User: The target is an Rha family transcriptional regulator from Alteromonas.

Target sequence: MKTKKCSIELKNLHKLDDAMREFSRSARLDLEAPRIGTTANVLRNKLNPDQEFHKLSLLETVNLSANTGDMSLFHAALSMLGYDCHKVNDGPSAEQLISQVLHSASASGKVTALFDQANEDQHIDEDERNSLIKATEEAIQKLQSLRSSLFKKELA

Starting binder sequence: GDDDDDEDLERLLEDLRENADDDEDFFRKLKKYIKDLFNEEIAFLSDLLEVLVGGEFNEETAEEFMRDFDRRLDRATSLLRFLRER

Predicted structure:
Amino acid sequence: MKTKKCSIELKNLHKLDDAMREFSRSARLDLEAPRIGTTANVLRNKLNPDQEFHKLSLLETVNLSANTGDMSLFHAALSMLGYDCHKVNDGPSAEQLISQVLHSASASGKVTALFDQANEDQHIDEDERNSLIKATEEAIQKLQSLRSSLFKKELA
Amino acid sequence: GDDDDDEDLERLLEDLRENADDDEDFFRKLKKYIKDLFNEEIAFLSDLLEVLVGGEFNEETAEEFMRDFDRRLDRATSLLRFLRER
């Protein structure tokens, strides 16, 4: 994100208004309004872009989005700024992490398997060195990928 | 003992050379070191697997696992560099 070179030119000026109208039609306002501390009629007015005296606060928009799972209001607002939003990756599932651990262990095991013949060959020849390089590269890549996945999981 | 396995490649080679009787003994010890390195990595991954299956991976334990990851990556990277420079 750039912080100082120029002001942001607004784009797609109709997007937020359209999203507010659609949210008002599609959402169960009788159920959602009490969850943010207001009435259905007040919430409907806050979602009406033609109303001058009722405005939806940023916090109300966050709570509506969280309560409904509908990100359309934020998507529209950011689109006007030339930005998009995507769900932050919750990190891999526990099952995916377990699979990554097993794949990392398998890559490490390939390195140790290359030395199963250590009792038969007391030299690291060119073929063994190249095989070991490749296996070590893969083990490093798997371990690094697993570390990154675990870091993402902790942040989620 | 917190710095015992983060030695650079030159120190590793010097220690193995000092303890070796000849070139064949040196390569045998180097191969054993490499096997031990990755067997220890598998044991670390087994410990991590137990924490993940038990649902115990959290903020308090994560820092310790990440330091252990970094240590093991550094050792493997040093080995890779040695193998490539041969």
């Amino acid at each position: 994100m750039k912080t100082k070179k120029c002001s942001i030119e607004l784009k797609n000026l109709h997007k937020l208004d359209d999203a507010m109208r659609e949210f008002s039609r599609s959402a169960r306002l009788d159920l959602e309004a009490p969850r943010i501390g207001t009435t259905a009629n007040v919430l409907r007015n806050k979602l009406n872009p033609d109303q001058e005296f009722h405005k939806l606060s940023l916090l109300e928009t966050v709570n509506l989005s969280a309560n409904t799972g509908d990100m359309s209001l934020f998507h529209a607002a950011l689109s006007m700024l030339g930005y998009d939003c995507h769900k932050v990756n919750d990190g891999p599932s526990a099952e995916q992490l377990i699979s990554q651990v097993l794949h990392s262990a398998s890559a490490s095991g390939k390195v140790t398997a290359l030395f199963d013949q250590a009792n038969e060959d007391q030299h690291i020849d060119e073929d063994e060195r190249n095989s070991l390089i490749k296996a070590t590269e893969e083990a490093i890549q798997k371990l690094q990928s697993l570390r990154s996945s675990l870091f993402k999981k902790e942040l989620a | 003992g917190d710095d015992d396995d983060d030695e650079d490649l030159e120190r590793l080679l010097e220690d193995l050379r000092e303890n070796a009787d000849d070139d064949e003994d040196f390569f045998r010890k180097l191969k054993k070191y490499i096997k031990d390195l990755f067997n220890e990595e598998i044991a670390f991954l087994s410990d991590l697997l137990e924490v993940l299956v038990g649902g115990e991976f959290n903020e308090e334990t994560a820092e310790e696992f990440m330091r252990d990851f970094d240590r093991r990556l550094d050792r493997a990277t040093s080995l890779l560099r040695f193998l490539r420079e041969r």

Expert: All structures and effects described here are computed, with each outcome resting on a model's assessment of the interface rather than on measurement.

User: What do Glu59Gln and Ala76Met, both in the binder's third helix, do?

Expert: They are predicted to be tolerated, with no real gain, so the starting design stays. Gln59 removes a like-charge pairing with target Glu154, and the longer Met76 reaches target Ala139 as well as Ile140. Both look helpful, but binder Glu41 loses its hydrogen bond to target Ser108, which may offset them.

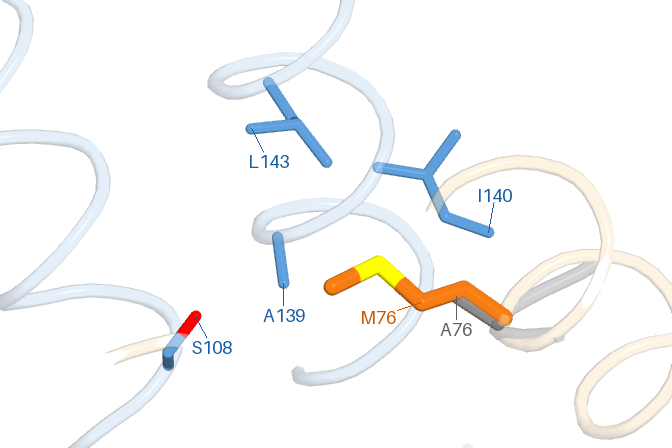
Ala76Met near target Ser108, Ala139, Ile140 and Leu143, with the old side chain gray, the new one orange and target residues blue. Dashes in these pictures mark polar contacts in a single prediction; the text follows the consensus of the predictions, so the two can differ.

User: What about Phe38Leu and Leu52Val in the second helix?

Expert: This variant is a far poorer predicted binder and is dropped. Phe38 originally rests against target Ser108 and Val111, and Leu52 against target Leu97. With both shortened, the model cannot place the binder reliably. Lost hydrophobic reach is a plausible cause, though either change could be responsible.

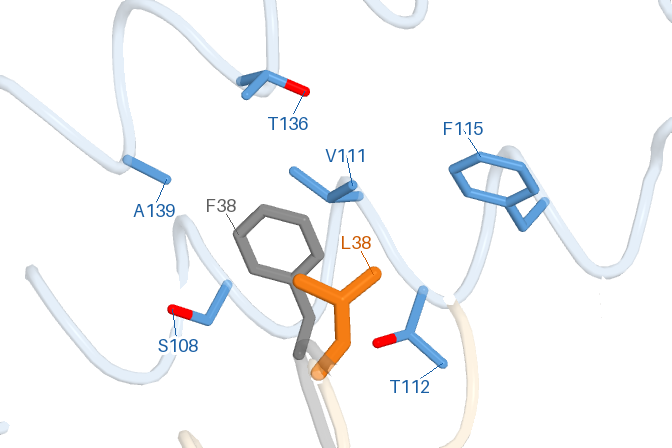
Phe38Leu with target Ser108, Val111, Thr112, Phe115, Thr136 and Ala139.

User: And Ala62Arg with Leu83Phe, toward opposite ends of the third helix?

Expert: The pair is predicted to stabilize the complex, giving a new best design so far. Ala62 simply lies against target Glu154, whereas Arg62 hydrogen-bonds to the backbone of target Phe151 and Lys153 and touches Leu155. Arginine suits a helix end, where backbone carbonyls lack partners. Phe83 keeps Leu83's contacts with target Leu132 and Ile133 and adds Phe115, though the backbone hydrogen bond to Arg129 goes. Either change, or both, could supply the gain.

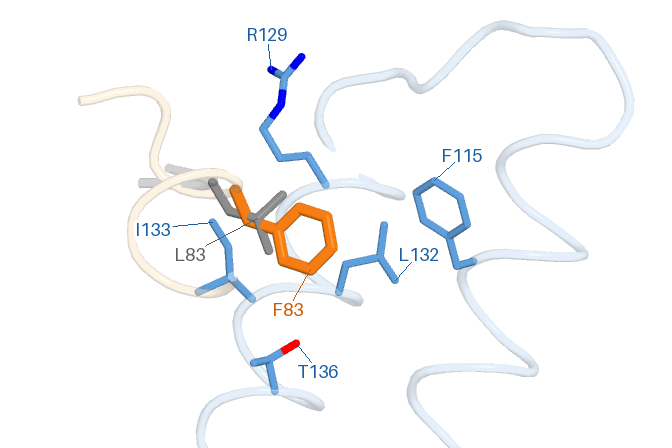
Leu83Phe with target Phe115, Arg129, Leu132, Ile133 and Thr136.

User: How does Ile34Thr in the second helix fare?

Expert: It outperforms the best design so far in silico and is carried forward. Both side chains touch target Phe115, so the difference seems to lie nearby: binder Lys31 gains a hydrogen bond to target Asn119, while binder Phe27 and Ile42 meet target Gln122 and Ser108, respectively. The smaller threonine may let the helix settle more closely.

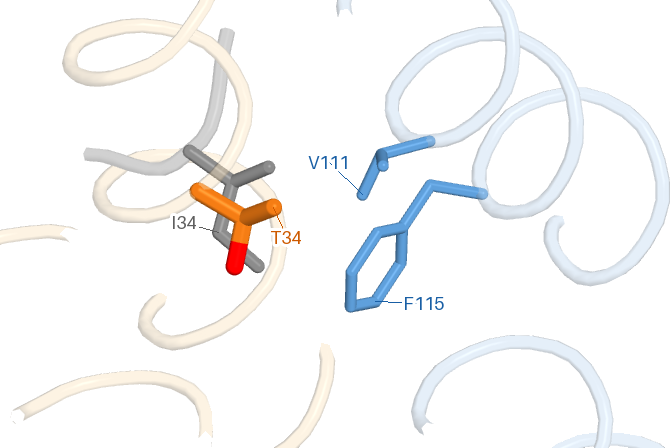
Ile34Thr with target Val111 and Phe115.

User: What happens with Phe69Gln, midway along the third helix?

Expert: It is predicted to be severely damaging and is not kept. Phe69 nestles among target Leu143, Leu146, Arg147 and Leu150, and with glutamine there is no trustworthy bound arrangement. A polar amide is probably a poor substitute for a large nonpolar ring in this leucine-rich patch.

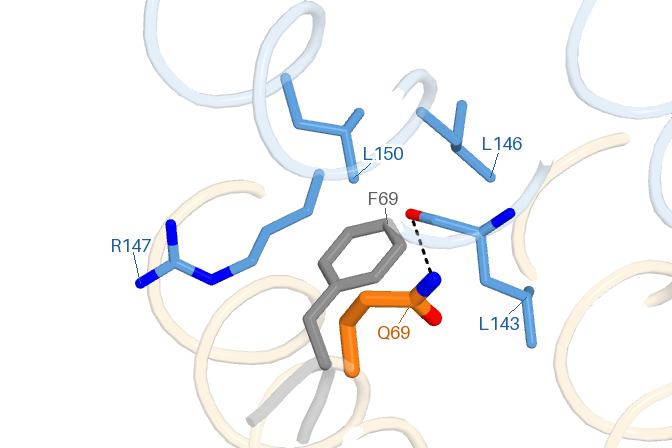
Phe69Gln with target Leu143, Leu146, Arg147 and Leu150.

User: What does Leu48Tyr do in the second helix?

Expert: The variant underperforms badly in silico, so Leu48 stays. Tyrosine touches the same target residues as leucine, Val101, Leu146 and Leu150, so the contacts do not explain the drop. Its rigid ring may crowd the site, or its hydroxyl may be buried without a partner.

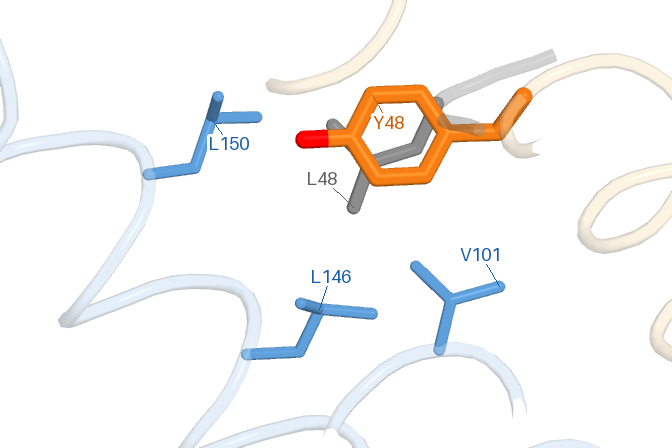
Leu48Tyr with target Val101, Leu146 and Leu150.

User: And Asp70Glu in the third helix?

Expert: That change is predicted to destabilize the complex greatly and is discarded. Asp70 forms a salt bridge with target Arg147, whereas Glu70 only grazes it. The charge is the same, which suggests that the extra methylene puts the carboxylate in the wrong place to pair.

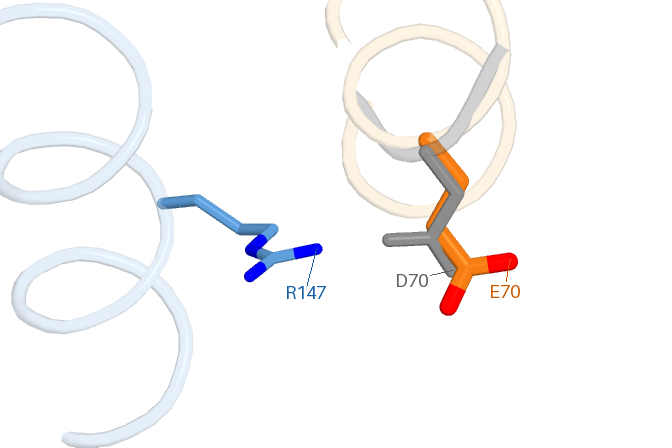
Asp70Glu with target Arg147.

User: What about Leu30Phe in the second helix with Glu59Trp in the third?

Expert: Together they make a poorer predicted binder, and neither is kept. Each larger ring retains its predecessor's partner, target Phe115 for position 30 and target Leu155 for position 59. Some contacts appear elsewhere, but binder Phe27 loses target Gln122 and His123, and binder Glu41 loses its hydrogen bond to target Ser108. The added bulk may shift how the helices sit.

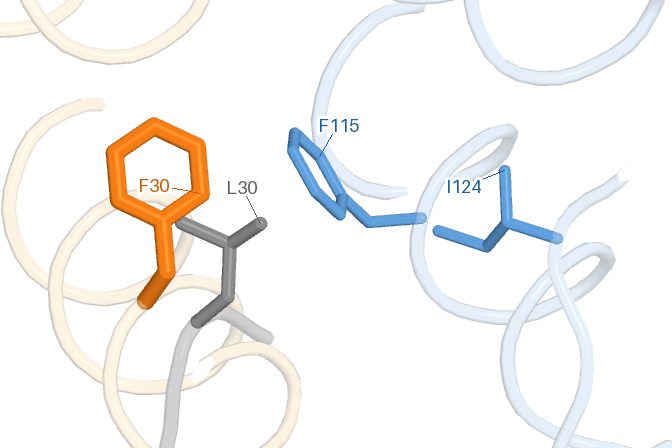
Leu30Phe with target Phe115 and Ile124.

User: Suppose Leu12Ile in the first helix is combined with Thr77Lys and Arg84Lys in the third?

Expert: The combination is predicted to be highly damaging and is set aside. Position 12 has no lasting target contact either way. Lys77 lies more fully against target Ile140 than threonine does, and Lys84 preserves arginine's contacts, including the salt bridge to target Glu137. Binder Phe27 does lose target Phe115 and Ala118, but the changed residues' own contacts offer no clear explanation.

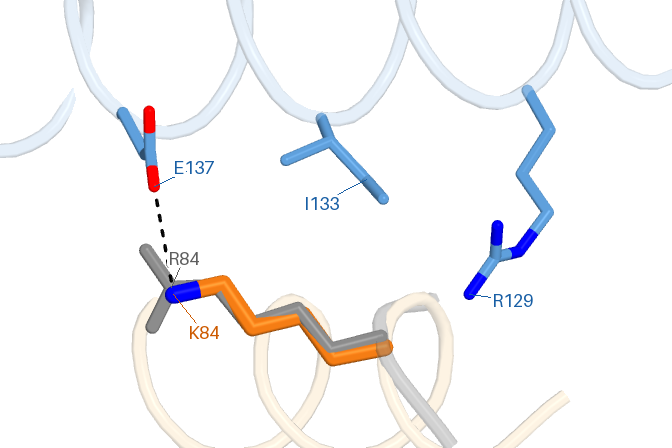
Arg84Lys with target Arg129, Ile133 and Glu137.

User: How do Phe69Leu and Leu80Phe do in the third helix?

Expert: They underperform in silico and are not adopted. Leu69 still touches target Leu143 and Arg147 but misses Leu146 and Leu150, which phenylalanine reaches. Phe80 merely matches leucine's contacts with target Ile133, Thr136, Glu137 and Ile140. Binder Lys31 also loses its hydrogen bond to target Asn119. An underfilled site at 69 would fit the glutamine result, although Phe80 may contribute.

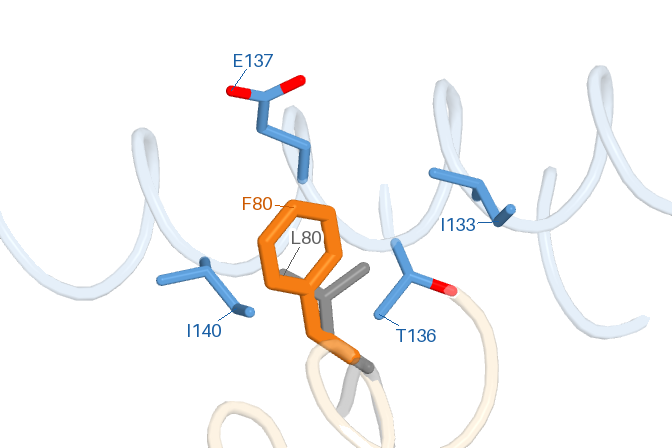
Leu80Phe with target Ile133, Thr136, Glu137 and Ile140.

User: What comes of Phe27Tyr and Leu49Glu, both in the second helix?

Expert: The variant is neither a better nor a poorer predicted binder, so the best design so far stands. Phe27 spans target Phe115, Ala118, Asn119, Gln122, His123 and Ile124, while Tyr27 keeps only Ile124. Glu49 just brushes target Ile98 and Val101, which leucine sits against. Those losses would suggest a penalty, so perhaps these contacts contribute less than they appear to.

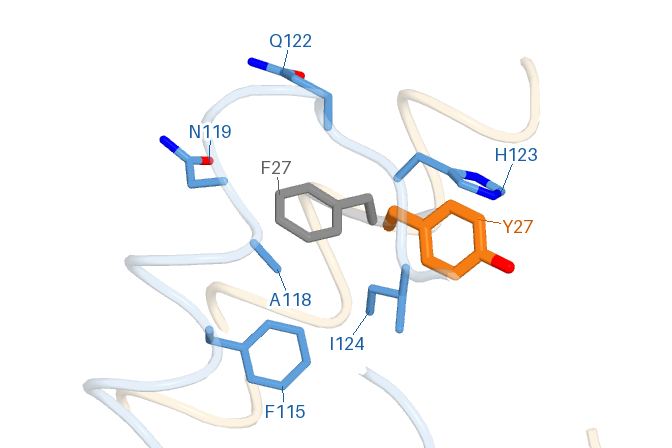
Phe27Tyr with target Phe115, Ala118, Asn119, Gln122, His123 and Ile124.

User: And Glu41Thr and Phe44Met in the second helix, with Arg86Leu at the binder's C-terminus?

Expert: This set is predicted to be advantageous and becomes the best design so far. Thr41 gives up glutamate's hydrogen bond to target Ser108 but stays against Leu143. Met44 loses phenylalanine's faint touch on target Leu143, and Leu86 only skims target Ile124 and Arg129. Binder Leu45 now reaches target Leu143, while binder Leu48 loses target Leu146. Removing a charge beside a nonpolar patch may help, as may removing one near target Arg129, but no single change can be credited.

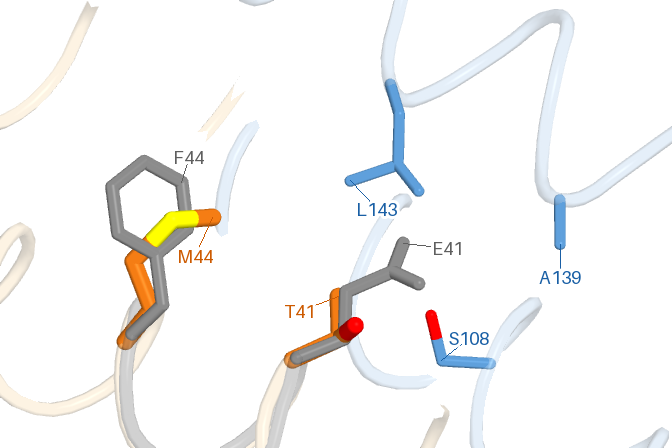
Glu41Thr and Phe44Met with target Ser108, Ala139 and Leu143.

User: What about Asp23Asn, Phe57Leu in the loop before the third helix, and Asp70Ser?

Expert: They are predicted to destabilize the complex and are left out. Asn23 loses aspartate's marginal contact with target Gln122. Leu57 keeps target Leu150 and Leu155 but no longer reaches Lys153. Ser70 hydrogen-bonds to target Arg147 in place of the salt bridge. Losing that charge pair is a plausible cost, as with Asp70Glu, though the smaller loop residue could matter too.

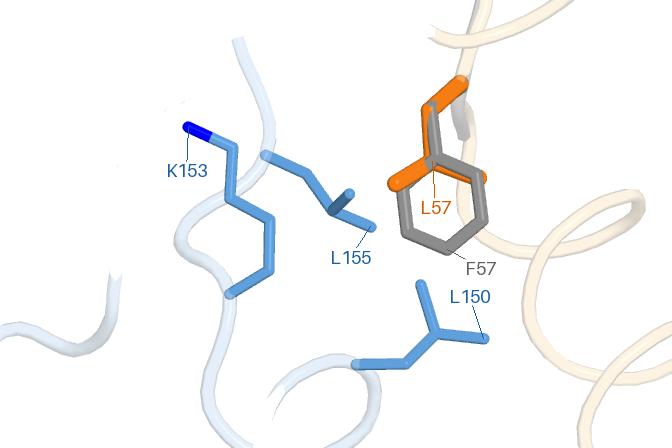
Phe57Leu with target Leu150, Lys153 and Leu155.

User: How do Lys31Glu and Ile42Val in the second helix fare with Leu73Val in the third?

Expert: They come out about level in silico and are not carried forward. Glu31 still touches target Phe115 but brings a like charge near Asp116. Val42 has a looser hold on target Ser108 than isoleucine, and Val73 keeps target Gln144 while losing Ile140 and Leu143. Binder Glu24 gains contact with target Gln122. The interface seems able to absorb this trimming.

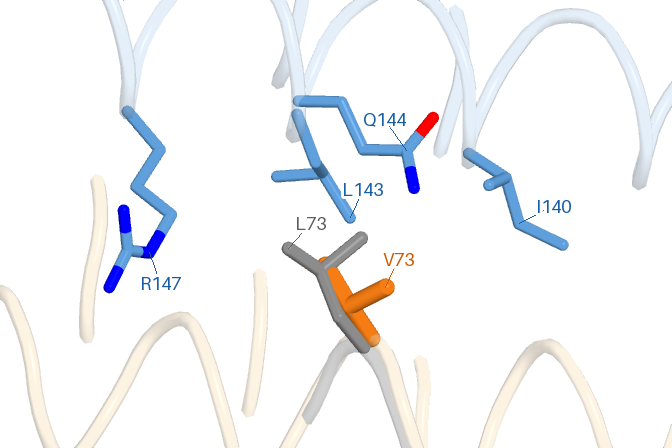
Leu73Val with target Ile140, Leu143, Gln144 and Arg147.

User: What does Phe38Met do by itself?

Expert: It is predicted to be tolerated without improving matters, so Phe38 remains. Methionine keeps target Ser108 and Val111 but misses Ala139, and binder Phe69 loses target Leu150. An aromatic ring therefore seems dispensable here. Methionine's long, flexible chain may fit where branched leucine does not, but the leucine variant also carries Leu52Val.

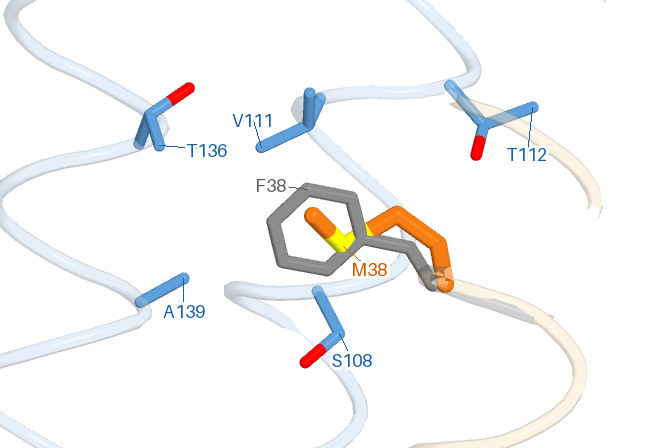
Phe38Met with target Ser108, Val111, Thr112, Thr136 and Ala139.

User: And Asp74Gly with Arg84Lys in the third helix?

Expert: The pair is predicted to leave the complex about as stable, and is not taken up. Position 74 makes no consistent target contact before or after. Like arginine, Lys84 touches target Ile133, forms a salt bridge with Glu137 and has a backbone hydrogen bond to Arg129. Either positive residue seems to serve, which points to Leu12Ile or Thr77Lys as the likelier cause of the earlier drop.

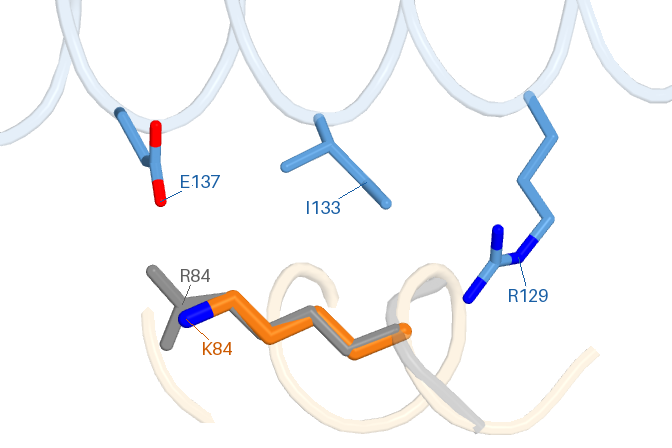
Arg84Lys with target Arg129, Ile133 and Glu137.

User: What about Asp23Met and Phe38Trp, with Arg62Trp in the third helix?

Expert: The result is a poorer predicted binder, and it is dropped. Met23 loses the faint contact with target Gln122, while Trp38 adds target Leu143 to phenylalanine's partners. Trp62 rests on target Leu150 but lacks arginine's hydrogen bonds to the backbone of Leu150, Phe151 and Lys153. Neighboring binder Phe57 also loses target Leu150 and Lys153. A loosened grip on the target's tail is a likely cause, though not an isolated one.

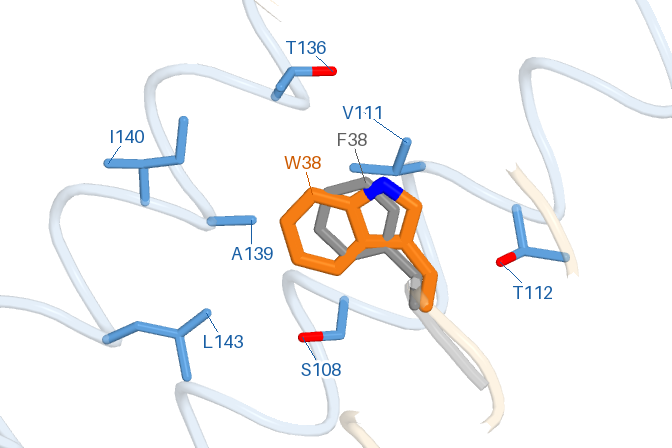
Phe38Trp with target Ser108, Val111, Thr112, Thr136, Ala139, Ile140 and Leu143.

User: Which design is best overall?

Expert: The one carrying Ile34Thr, Glu41Thr, Phe44Met, Ala62Arg, Leu83Phe and Arg86Leu. It is a far better predicted binder than the start, and its interface is modelled with confidence.

Final sequence: GDDDDDEDLERLLEDLRENADDDEDFFRKLKKYTKDLFNETIAMLSDLLEVLVGGEFNEETREEFMRDFDRRLDRATSLLRFFREL

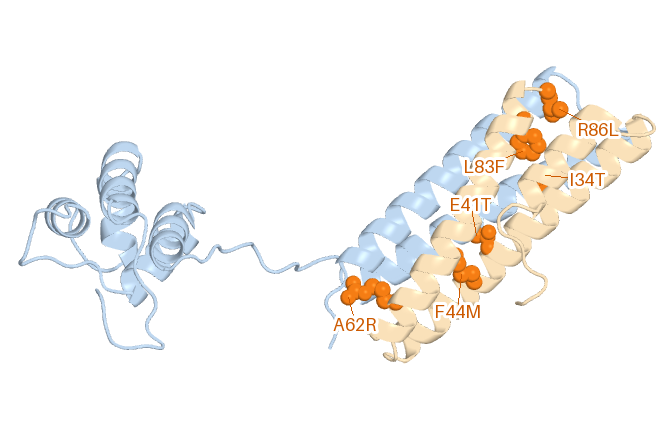
The final complex, with the target pale blue, the binder pale orange and side chains that differ from the start as orange spheres.

User: What does this target want from a binder?

Expert: The predictions favor two helices laying nonpolar side chains along the target's helices. The clearest preferences are binder Phe69 in the patch of target Leu143, Leu146 and Leu150, binder Leu48 against target Val101 and Leu150, and the short, acidic Asp70 paired with target Arg147. Near target Phe115, the small threonine is favored over isoleucine at binder position 34. Position 38 accepts phenylalanine or methionine, and position 84 accepts arginine or lysine opposite target Glu137.

With less certainty, since they come from combined changes, the predictions also favor binder Arg62 bonding to the backbone of the target's tail, Phe83 reaching target Phe115, and an uncharged Thr41 beside target Leu143.

They argue against glutamine at binder position 69, tyrosine at 48, glutamate at 70, and shortening 38 and 52 together. Extra bulk or extra contacts alone bring no dependable predicted gain.